Minibinder design against a polymer-forming cytoskeletal protein

The target was a polymer-forming cytoskeletal protein from Paenibacillus.

Target sequence: MFKSKNNPMNPNTTDTLIGEGTIFEGTIKSSATIRIEGTITGSIECSGDVMIGEKGNVKCNISARDVVLAGKLHGDVTTKGKIVIASTGQLYGNVSTPSFTIQEGGIFHGISTMHTKNSQESTTPIQTSSNIASNQ

Starting binder: SNSFLHFQSKGKPISMTAEVDDDGDVVFYITIKGKDYVVRFPKDEDDVYYYIEFSKDGLTIERIN

This is the structural model for those sequences.
């Protein structure tokens, strides 16, 4: 039984939970973990982790440390650590990450850009082409 | 120029992990029915893109540069 494992090991550390039945449009900014079981449209800017549960339906561009996706996501994802598409997860969009895992049952359709952590995330798609640089 | 890879799962379990290794190579680790495959794309020019389709039916990887 031991329901004392509600994970109160740090009561001042609060995850953000967007529950099933919540519909939100806008930008979410956080430094803690965000857990999403509802519907969100817009942007998520998180220096912590983002977890999208099986019921989550997210149409956002996401920036985070790690992303775990068990629900539906339409949009672009940038992570500093990794992205995991779990067995129920579906991602339609582009990914920029040093590590990208798709578990059995997951779905991904899009473009992945694989970068090291110390690469300057380019404000343009190509920095080394002199032809592109001369046009900008 | 593009490289194209296609893995048909034919209903078998398939998963993948892609990561950048210490040499900057992009390495795909693919598991199909418990058997592991490693596909390594050497670091050539920065900003190589990978178009990926992954579903229960299989995995397609197209390198775009």
């Amino acid at each position: 039984m031991f329901k004392s494992k509600n994970n109160p090991m740090n009561p001042n550390t609060t995850d953000t939970l967007i529950g099933e039945g919540t519909i939100f449009e806008g930008t979410i900014k956080s430094s803690a973990t965000i857990r999403i079981e509802g519907t969100i449209t817009g942007s998520i800017e998180c220096s912590g982790d983002v977890m999208i549960g099986e019921k989550g339906n997210v149409k956002c561009n996401i920036s985070a440390r790690d992303v775990v996706l068990a629900g539906k996501l339409h949009g672009d994802v940038t992570t500093k650590g990794k992205i995991v598409i779990a067995s129920t997860g579906q991602l339609y969009g582009n990914v920029s990450t040093p590590s990208f895992t798709i578990q059995e049952g997951g779905i991904f359709h899009g473009i992945s850009t694989m970068h090291t952590k110390n690469s300057q995330e380019s404000t343009t798609p190509i920095q080394t082409s002199s032809n592109i640089a001369s046009n900008q | 120029s593009n490289s194209f890879l296609h893995f048909q799962s034919k209903g078998k379990p398939i998963s993948m992990t892609a990561e950048v290794d210490d040499d900057g190579d992009v390495v795909f680790y693919i598991t199909i029915k418990g058997k592991d495959y490693v596909v390594r794309f050497p670091k050539d020019e920065d900003d190589v893109y990978y178009y990926i389709e992954f579903s229960k039916d299989g995995l397609t990887i197209e390198r775009i540069n």

All structures and binding outcomes here are computed predictions, with no affinity measurements behind them.

Trial 1 made the binder replacements I14->D and F54->I, which were computed to be strongly unfavorable. In the incumbent, the best design so far, I14 on strand 2 only grazed target Q103, E104 and G105. F54 on strand 5 lay against target I102 and G106 and formed a backbone hydrogen bond with F108. The variant could not be placed reliably. Aspartate suits strands poorly and isoleucine lacks the ring's reach, so either may have contributed.

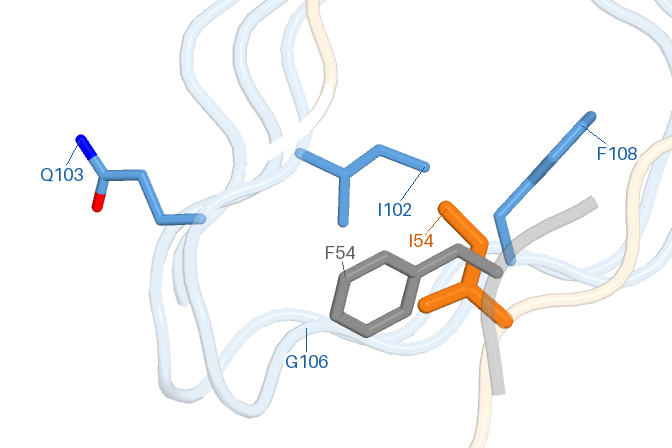
F54->I beside target I102, Q103, G106 and F108, with the old side chain gray, the new one orange and target residues blue. These views use one predicted model apiece and draw its polar contacts as dashes; the description keeps to bonds found in a majority of the models.

In trial 2, M16->Y with E53->S was expected to reduce affinity greatly. Y16 on strand 2 kept methionine's contacts with target F100 and I102, including the backbone bond to I102. On strand 5, S53 lost the contact glutamate had made with target H109, and the binder docked differently. The short serine or the stiffer, bulkier tyrosine could have prompted the move.

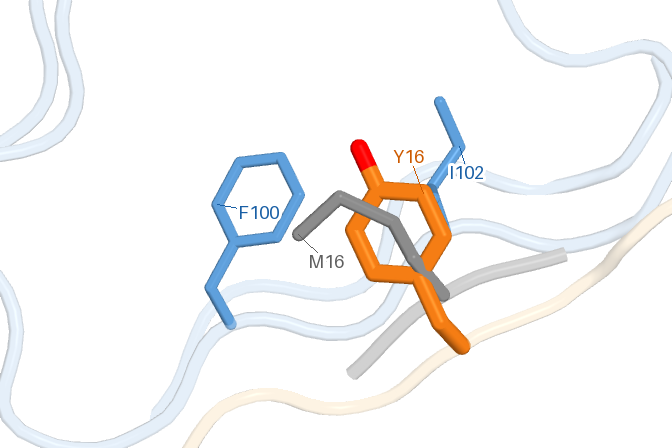
M16->Y with target F100 and I102.

Trial 3 combined M16->F and Y50->Q, a pair computed to be highly unfavorable. No dependable binding mode emerged. Y50 on strand 5 had bonded to the backbone of target S112 and rested against M114, and glutamine offered that methionine much less nonpolar surface. A ring at binder position 16 may also have fitted less easily than a flexible chain.

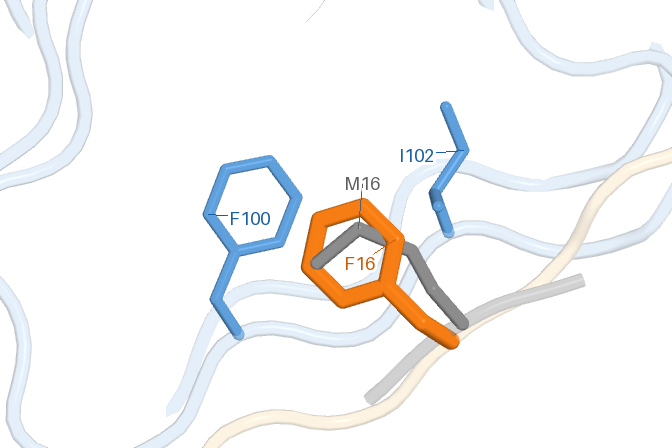
M16->F next to target F100 and I102.

A large drop in affinity was expected from trial 4, S15->E with S55->R. S15 on strand 2 had touched target Q103, while S55 on strand 5 had only brushed G106 and I107. The variant's placement was uncertain. Glutamate may have been repelled by nearby target E104, but the light original contacts did little to explain so large a loss.

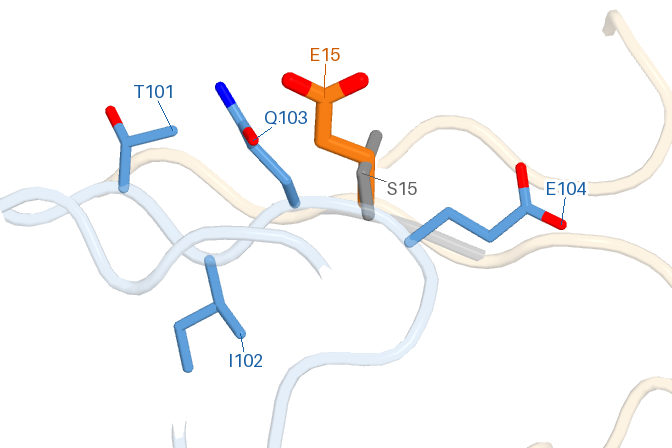
S15->E near target T101, I102, Q103 and E104, with the variant overlaid on the earlier pose.

Trial 5 shortened neighboring strand 5 residues through I52->V and E53->D and was computed to be unfavorable. Like isoleucine, V52 touched target F108 and bonded to the backbone of G110. Binder D53 and Y51 both gained hydrogen bonds to target H109, and binder A18 gained contact with F100. These additions did not explain the outcome, although valine may have filled the space beside F108 less completely.

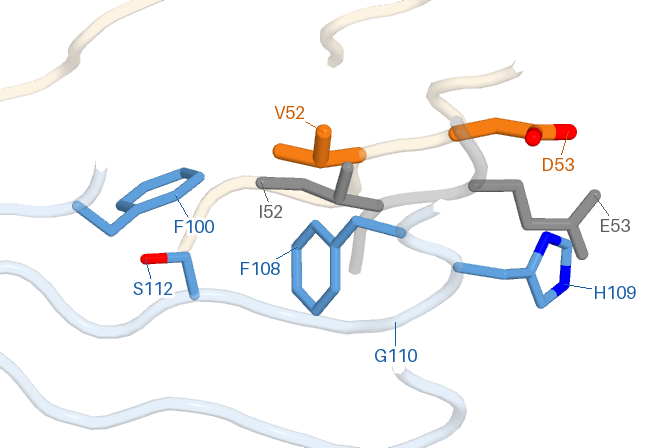
I52->V and E53->D with target F100, F108, H109, G110 and S112.

The replacements of trial 6, Y50->D and I52->F, were expected to reduce affinity sharply. The model found no convincing arrangement for the complex. Both positions had joined strand 5 to the target backbone while covering hydrophobic side chains. Aspartate would have brought a charge to target M114, and phenylalanine might have crowded target F108.

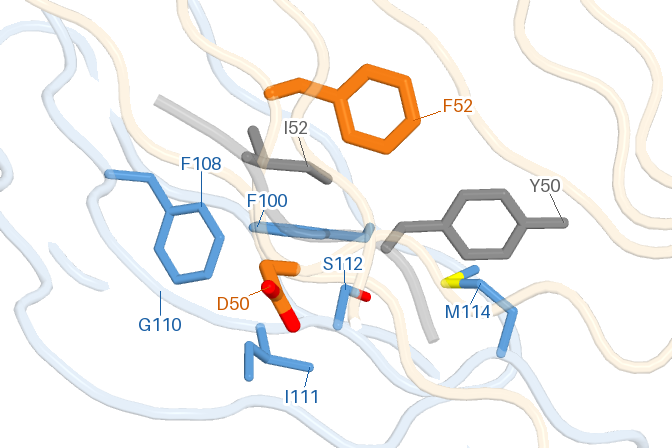
I52->F and Y50->D overlaid on the earlier pose, near target F100, F108, S112 and M114.

Trial 7, D23->N with I52->E, was computed to be very unfavorable and left the binder's position unresolved. D23 sat in a loop without lasting target contact, which made I52->E the likelier cause. Burying a carboxylate against target F108 would mean stripping away its water with little in return.

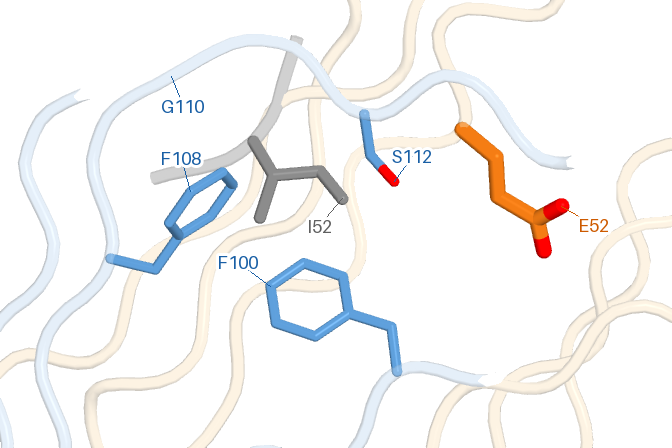
I52->E overlaid on the earlier pose, among target F100, F108, G110 and S112.

Trial 8 paired V48->E with I52->E, and affinity was expected to fall steeply. V48 on strand 5 had made only glancing contact with target S112 and T113. Again no reliable complex formed. The shared replacement pointed toward a nonpolar requirement at binder position 52, though it was never tested alone.

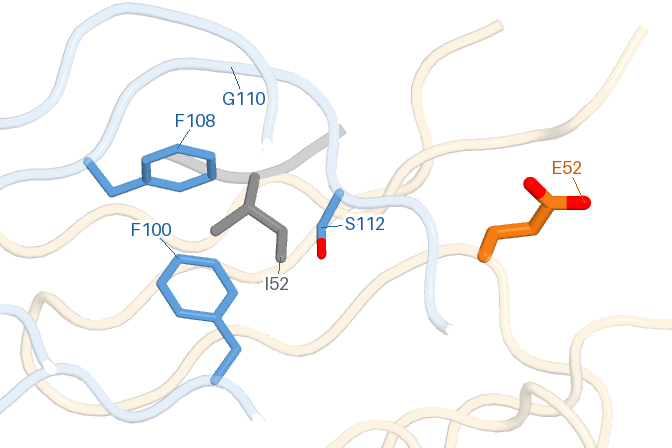
I52->E with target F100, F108, G110 and S112, the variant superposed on the earlier pose.

For trial 9, M16->L and F54->L were together computed to be unfavorable. Both leucines kept their backbone bonds and still touched target I102. However, L16 no longer reached target F100, and L54 no longer reached G106. Hydrophobic character alone seemed insufficient, with methionine's length and phenylalanine's flat ring apparently covering more of this patch.

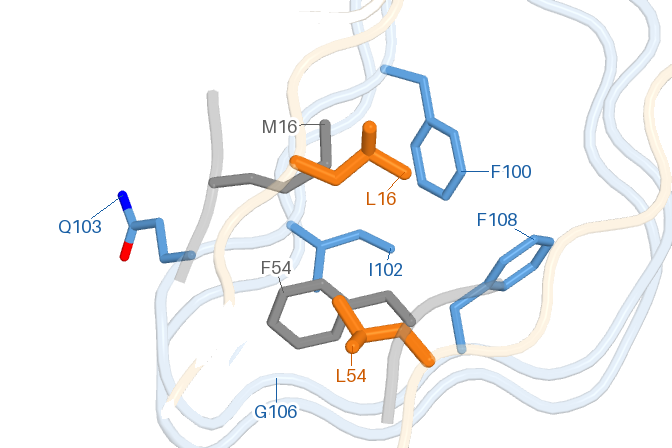
F54->L and M16->L around target F100, I102, Q103, G106 and F108.

Trial 10 introduced H6->I and K33->D, which were expected to enhance affinity, and both were carried forward. Neither position 6 on strand 1 nor position 33 in a loop had steady target contact before or after. Elsewhere, binder I64 took over from Y51 in touching target I111. The benefit was presumably indirect, perhaps because isoleucine favors strands and aspartate suits turns.

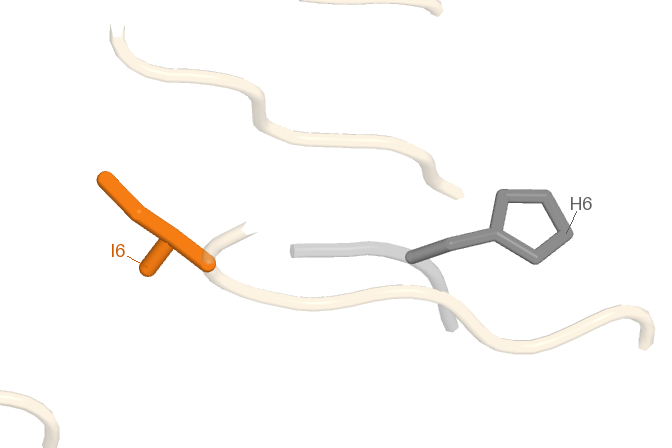
H6->I with the old binder overlaid on the new pose and no target residue close enough to draw.

In trial 11, V48->E and I52->D were computed to be strongly unfavorable. In the new incumbent, V48 bonded to the backbone of target M114, while I52 still engaged F108 and G110. The variant bound in another orientation, with neither acid holding on to the target. Charge probably suited this stretch of strand 5 poorly, and losing two branched side chains may have weakened the strand itself.

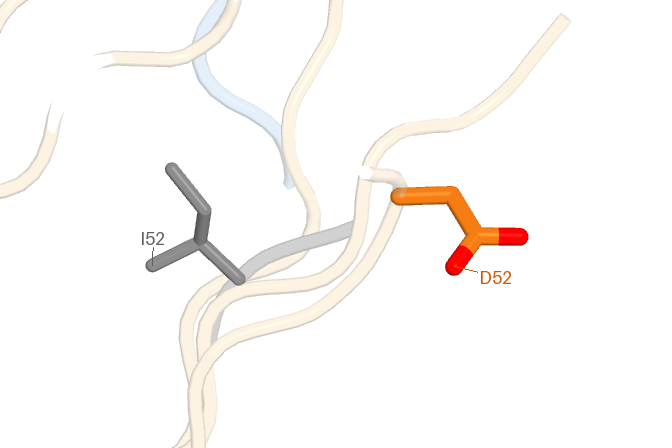
I52->D with the old binder superposed on the new pose and no target residue within drawing range.

Trial 12 made K43->Y and Y50->F and was computed to be favorable, so this variant became the incumbent. Loop residue K43 had scarcely reached target N118, whereas Y43 settled against T116. F50 preserved the backbone bond with target S112 and the contact with M114, suggesting that the hydroxyl was dispensable. The added loop contact was a plausible source of the gain, but the replacements were not separated.

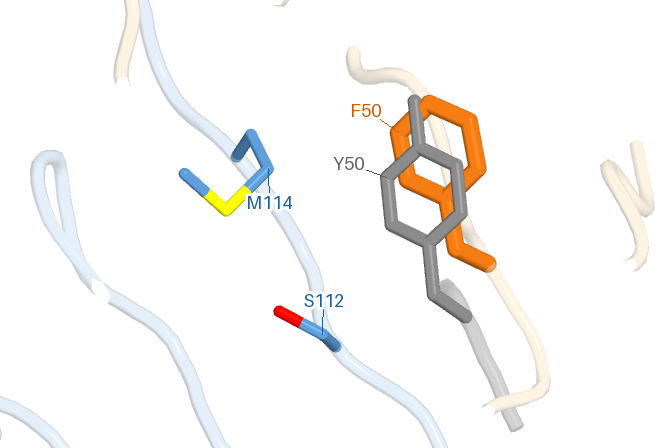
Y50->F beside target S112 and M114.

N2->R and F50->Y, in trial 13, were expected to reduce affinity. The binder adopted another pose, in which R2, at a previously uninvolved loop position, bonded to the backbone of target M114. Y50 lost the contacts with target S112 and M114. Tyrosine had made those contacts in earlier designs, so its hydroxyl alone was an unlikely explanation, and R2 may have encouraged a competing arrangement.

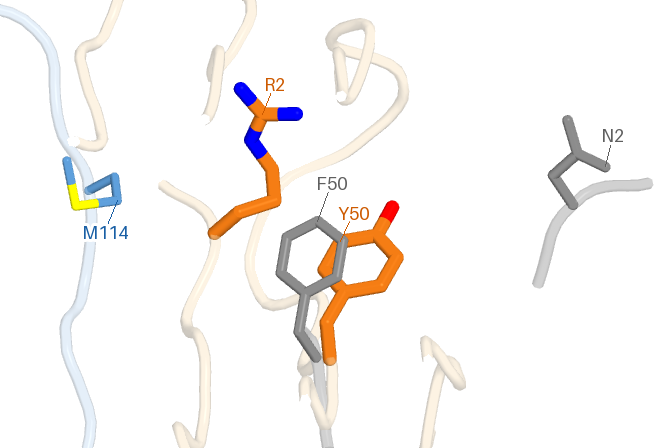
F50->Y and N2->R with target M114, the old binder overlaid on the new pose.

Trial 14 tested D47->T with F50->N, computed to be markedly unfavorable. Loop residue D47 had leaned on target T113, and F50 had engaged S112 and M114. Neither new residue kept steady contact, and the binder sat differently. As with glutamine and aspartate, a polar side chain at position 50 was probably a poor partner for target M114.

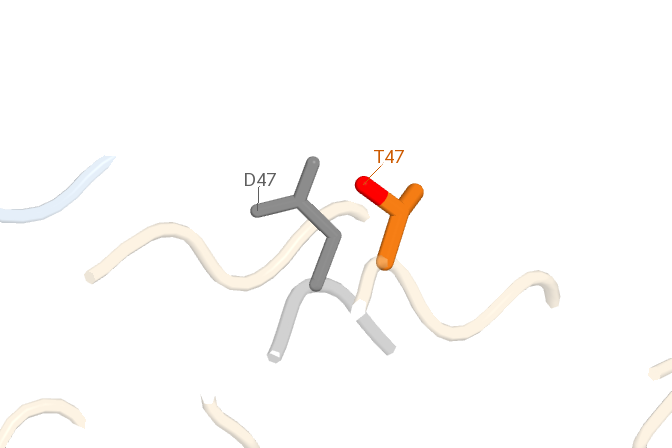
D47->T with the old binder overlaid on the new pose and no target residue near enough to show.

Enhanced affinity was expected from trial 15, A18->L with Y49->H, and both replacements entered the incumbent. On strand 2, A18 had by then offered only a backbone bond to target F100. Leucine kept it and added side-chain contact with F100 and M114, plausibly filling a hydrophobic gap. On strand 5, H49 gave up tyrosine's contact with target I111 but stayed against T113 and hydrogen bonded to it. The pose shifted, and either replacement could have helped.

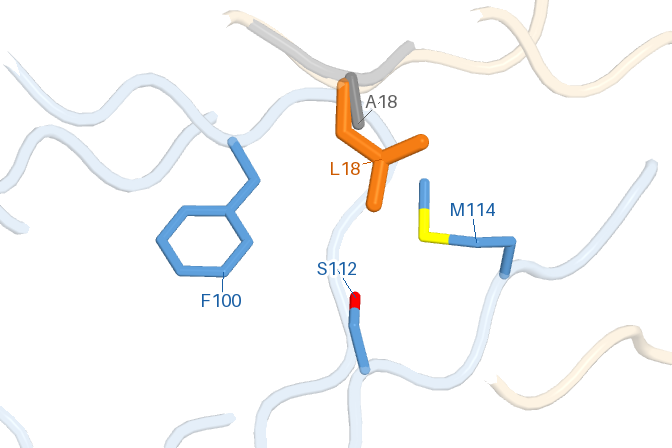
A18->L with target F100, S112 and M114, the old binder overlaid on the new pose.

Trial 16 brought L5->M and F54->H, which were computed to be unfavorable. Position 5 on strand 1 stayed clear of the target. H54 retained the contact with target I102 and the backbone bond to F108, and traded close contact with G106 for a hydrogen bond to its backbone. The binder shifted, and its L18 lost side-chain contact with target F100. The new bond apparently did not make up for a smaller, more polar ring.

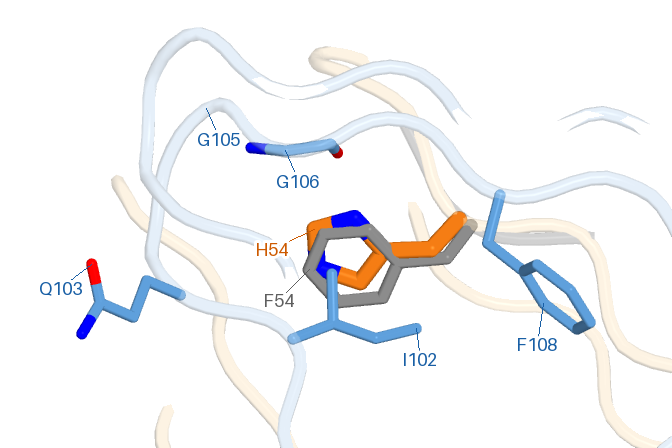
F54->H with target I102, Q103, G105, G106 and F108, the old binder overlaid on the new pose.

With L5->F and D47->Q in trial 17, expected affinity was essentially unchanged, and the incumbent stayed. F5 made no lasting target contact. Q47 reproduced what aspartate was now doing, touching target T113 and H115 and hydrogen bonding to H115. This loop position therefore seemed not to require a negative charge.

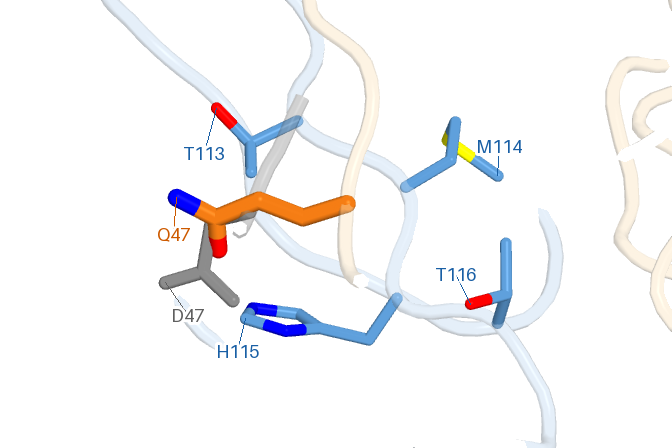
D47->Q alongside target T113, M114, H115 and T116.

Trial 18, Y51->L with F54->L, was expected to reduce affinity. On strand 5, Y51 had lain over target G110, whereas leucine only skimmed G110 and I111. L54 kept its interactions with target I102 and F108 but again lost G106, and the pose shifted. Glycines leave the backbone exposed, and flat rings probably covered it better than branched chains did.

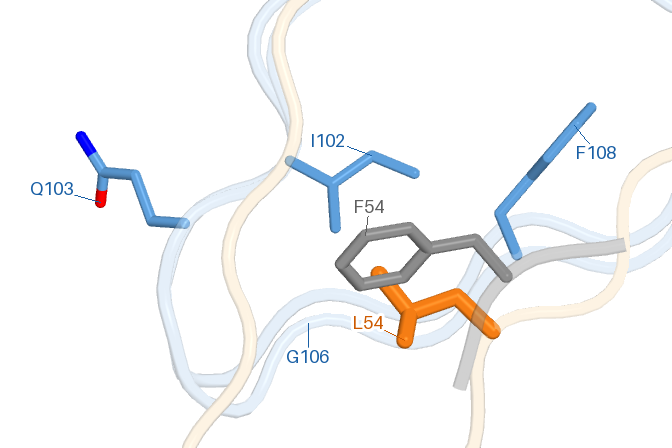
F54->L with target I102, Q103, G106 and F108.

In trial 19, P42->R and V48->D were computed to be severely unfavorable, and no trustworthy pose was obtained. Loop residue P42 had no steady target contact, but proline may have shaped the loop bearing Y43. Aspartate, like glutamate a poorer strand former than valine, may have disturbed the backbone bond between binder position 48 and target M114.

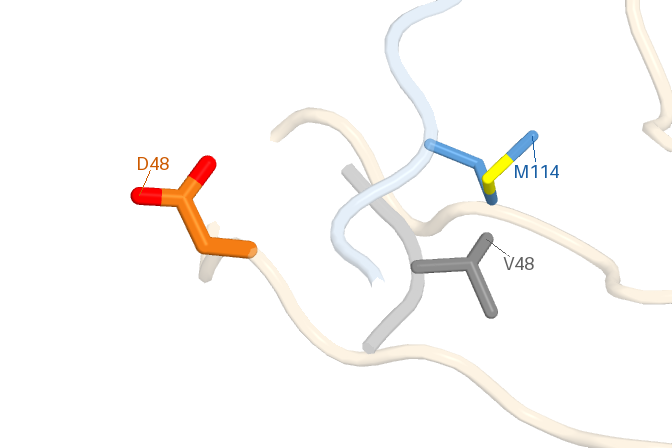
V48->D near target M114, with the variant overlaid on the earlier pose.

The best design overall came from trial 15 and carried H6->I, A18->L, K33->D, K43->Y, Y49->H and Y50->F. It was computed to be far more favorable than the starting binder, with a confidently modelled interface.

Final binder: SNSFLIFQSKGKPISMTLEVDDDGDVVFYITIDGKDYVVRFPYDEDDVHFYIEFSKDGLTIERIN

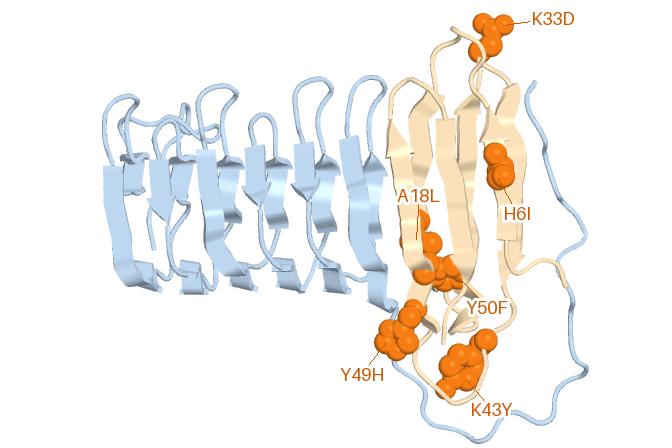
The whole final complex, with the target pale blue, the binder pale orange and side chains that differ from the start as orange spheres.

The predictions favored a binder that paired backbones with two target segments. Binder positions 16, 18 and 20 bonded to target I102, F100 and P98, while positions 48, 50, 52 and 54 bonded to M114, S112, G110 and F108. The preferred side chains there were nonpolar and closely fitted: flexible M16 against target I102, L18 against F100 and M114, V20 and aromatic F50 against M114, I52 against F108, and F54 over I102 and G106. Around this core, the favored binder had Y51 over target G110, Y43 against T116, E53 beside H109, and hydrogen-bonding side chains at 49 and 47 for T113 and H115.

The predictions disfavored variants with acids at binder positions 48 or 52, polar residues at 50, smaller residues at 54, or rings at 16, even when some gained new hydrogen bonds. Because every trial changed two residues, these preferences were inferred from pairs, and those that recurred with different partners were the best supported.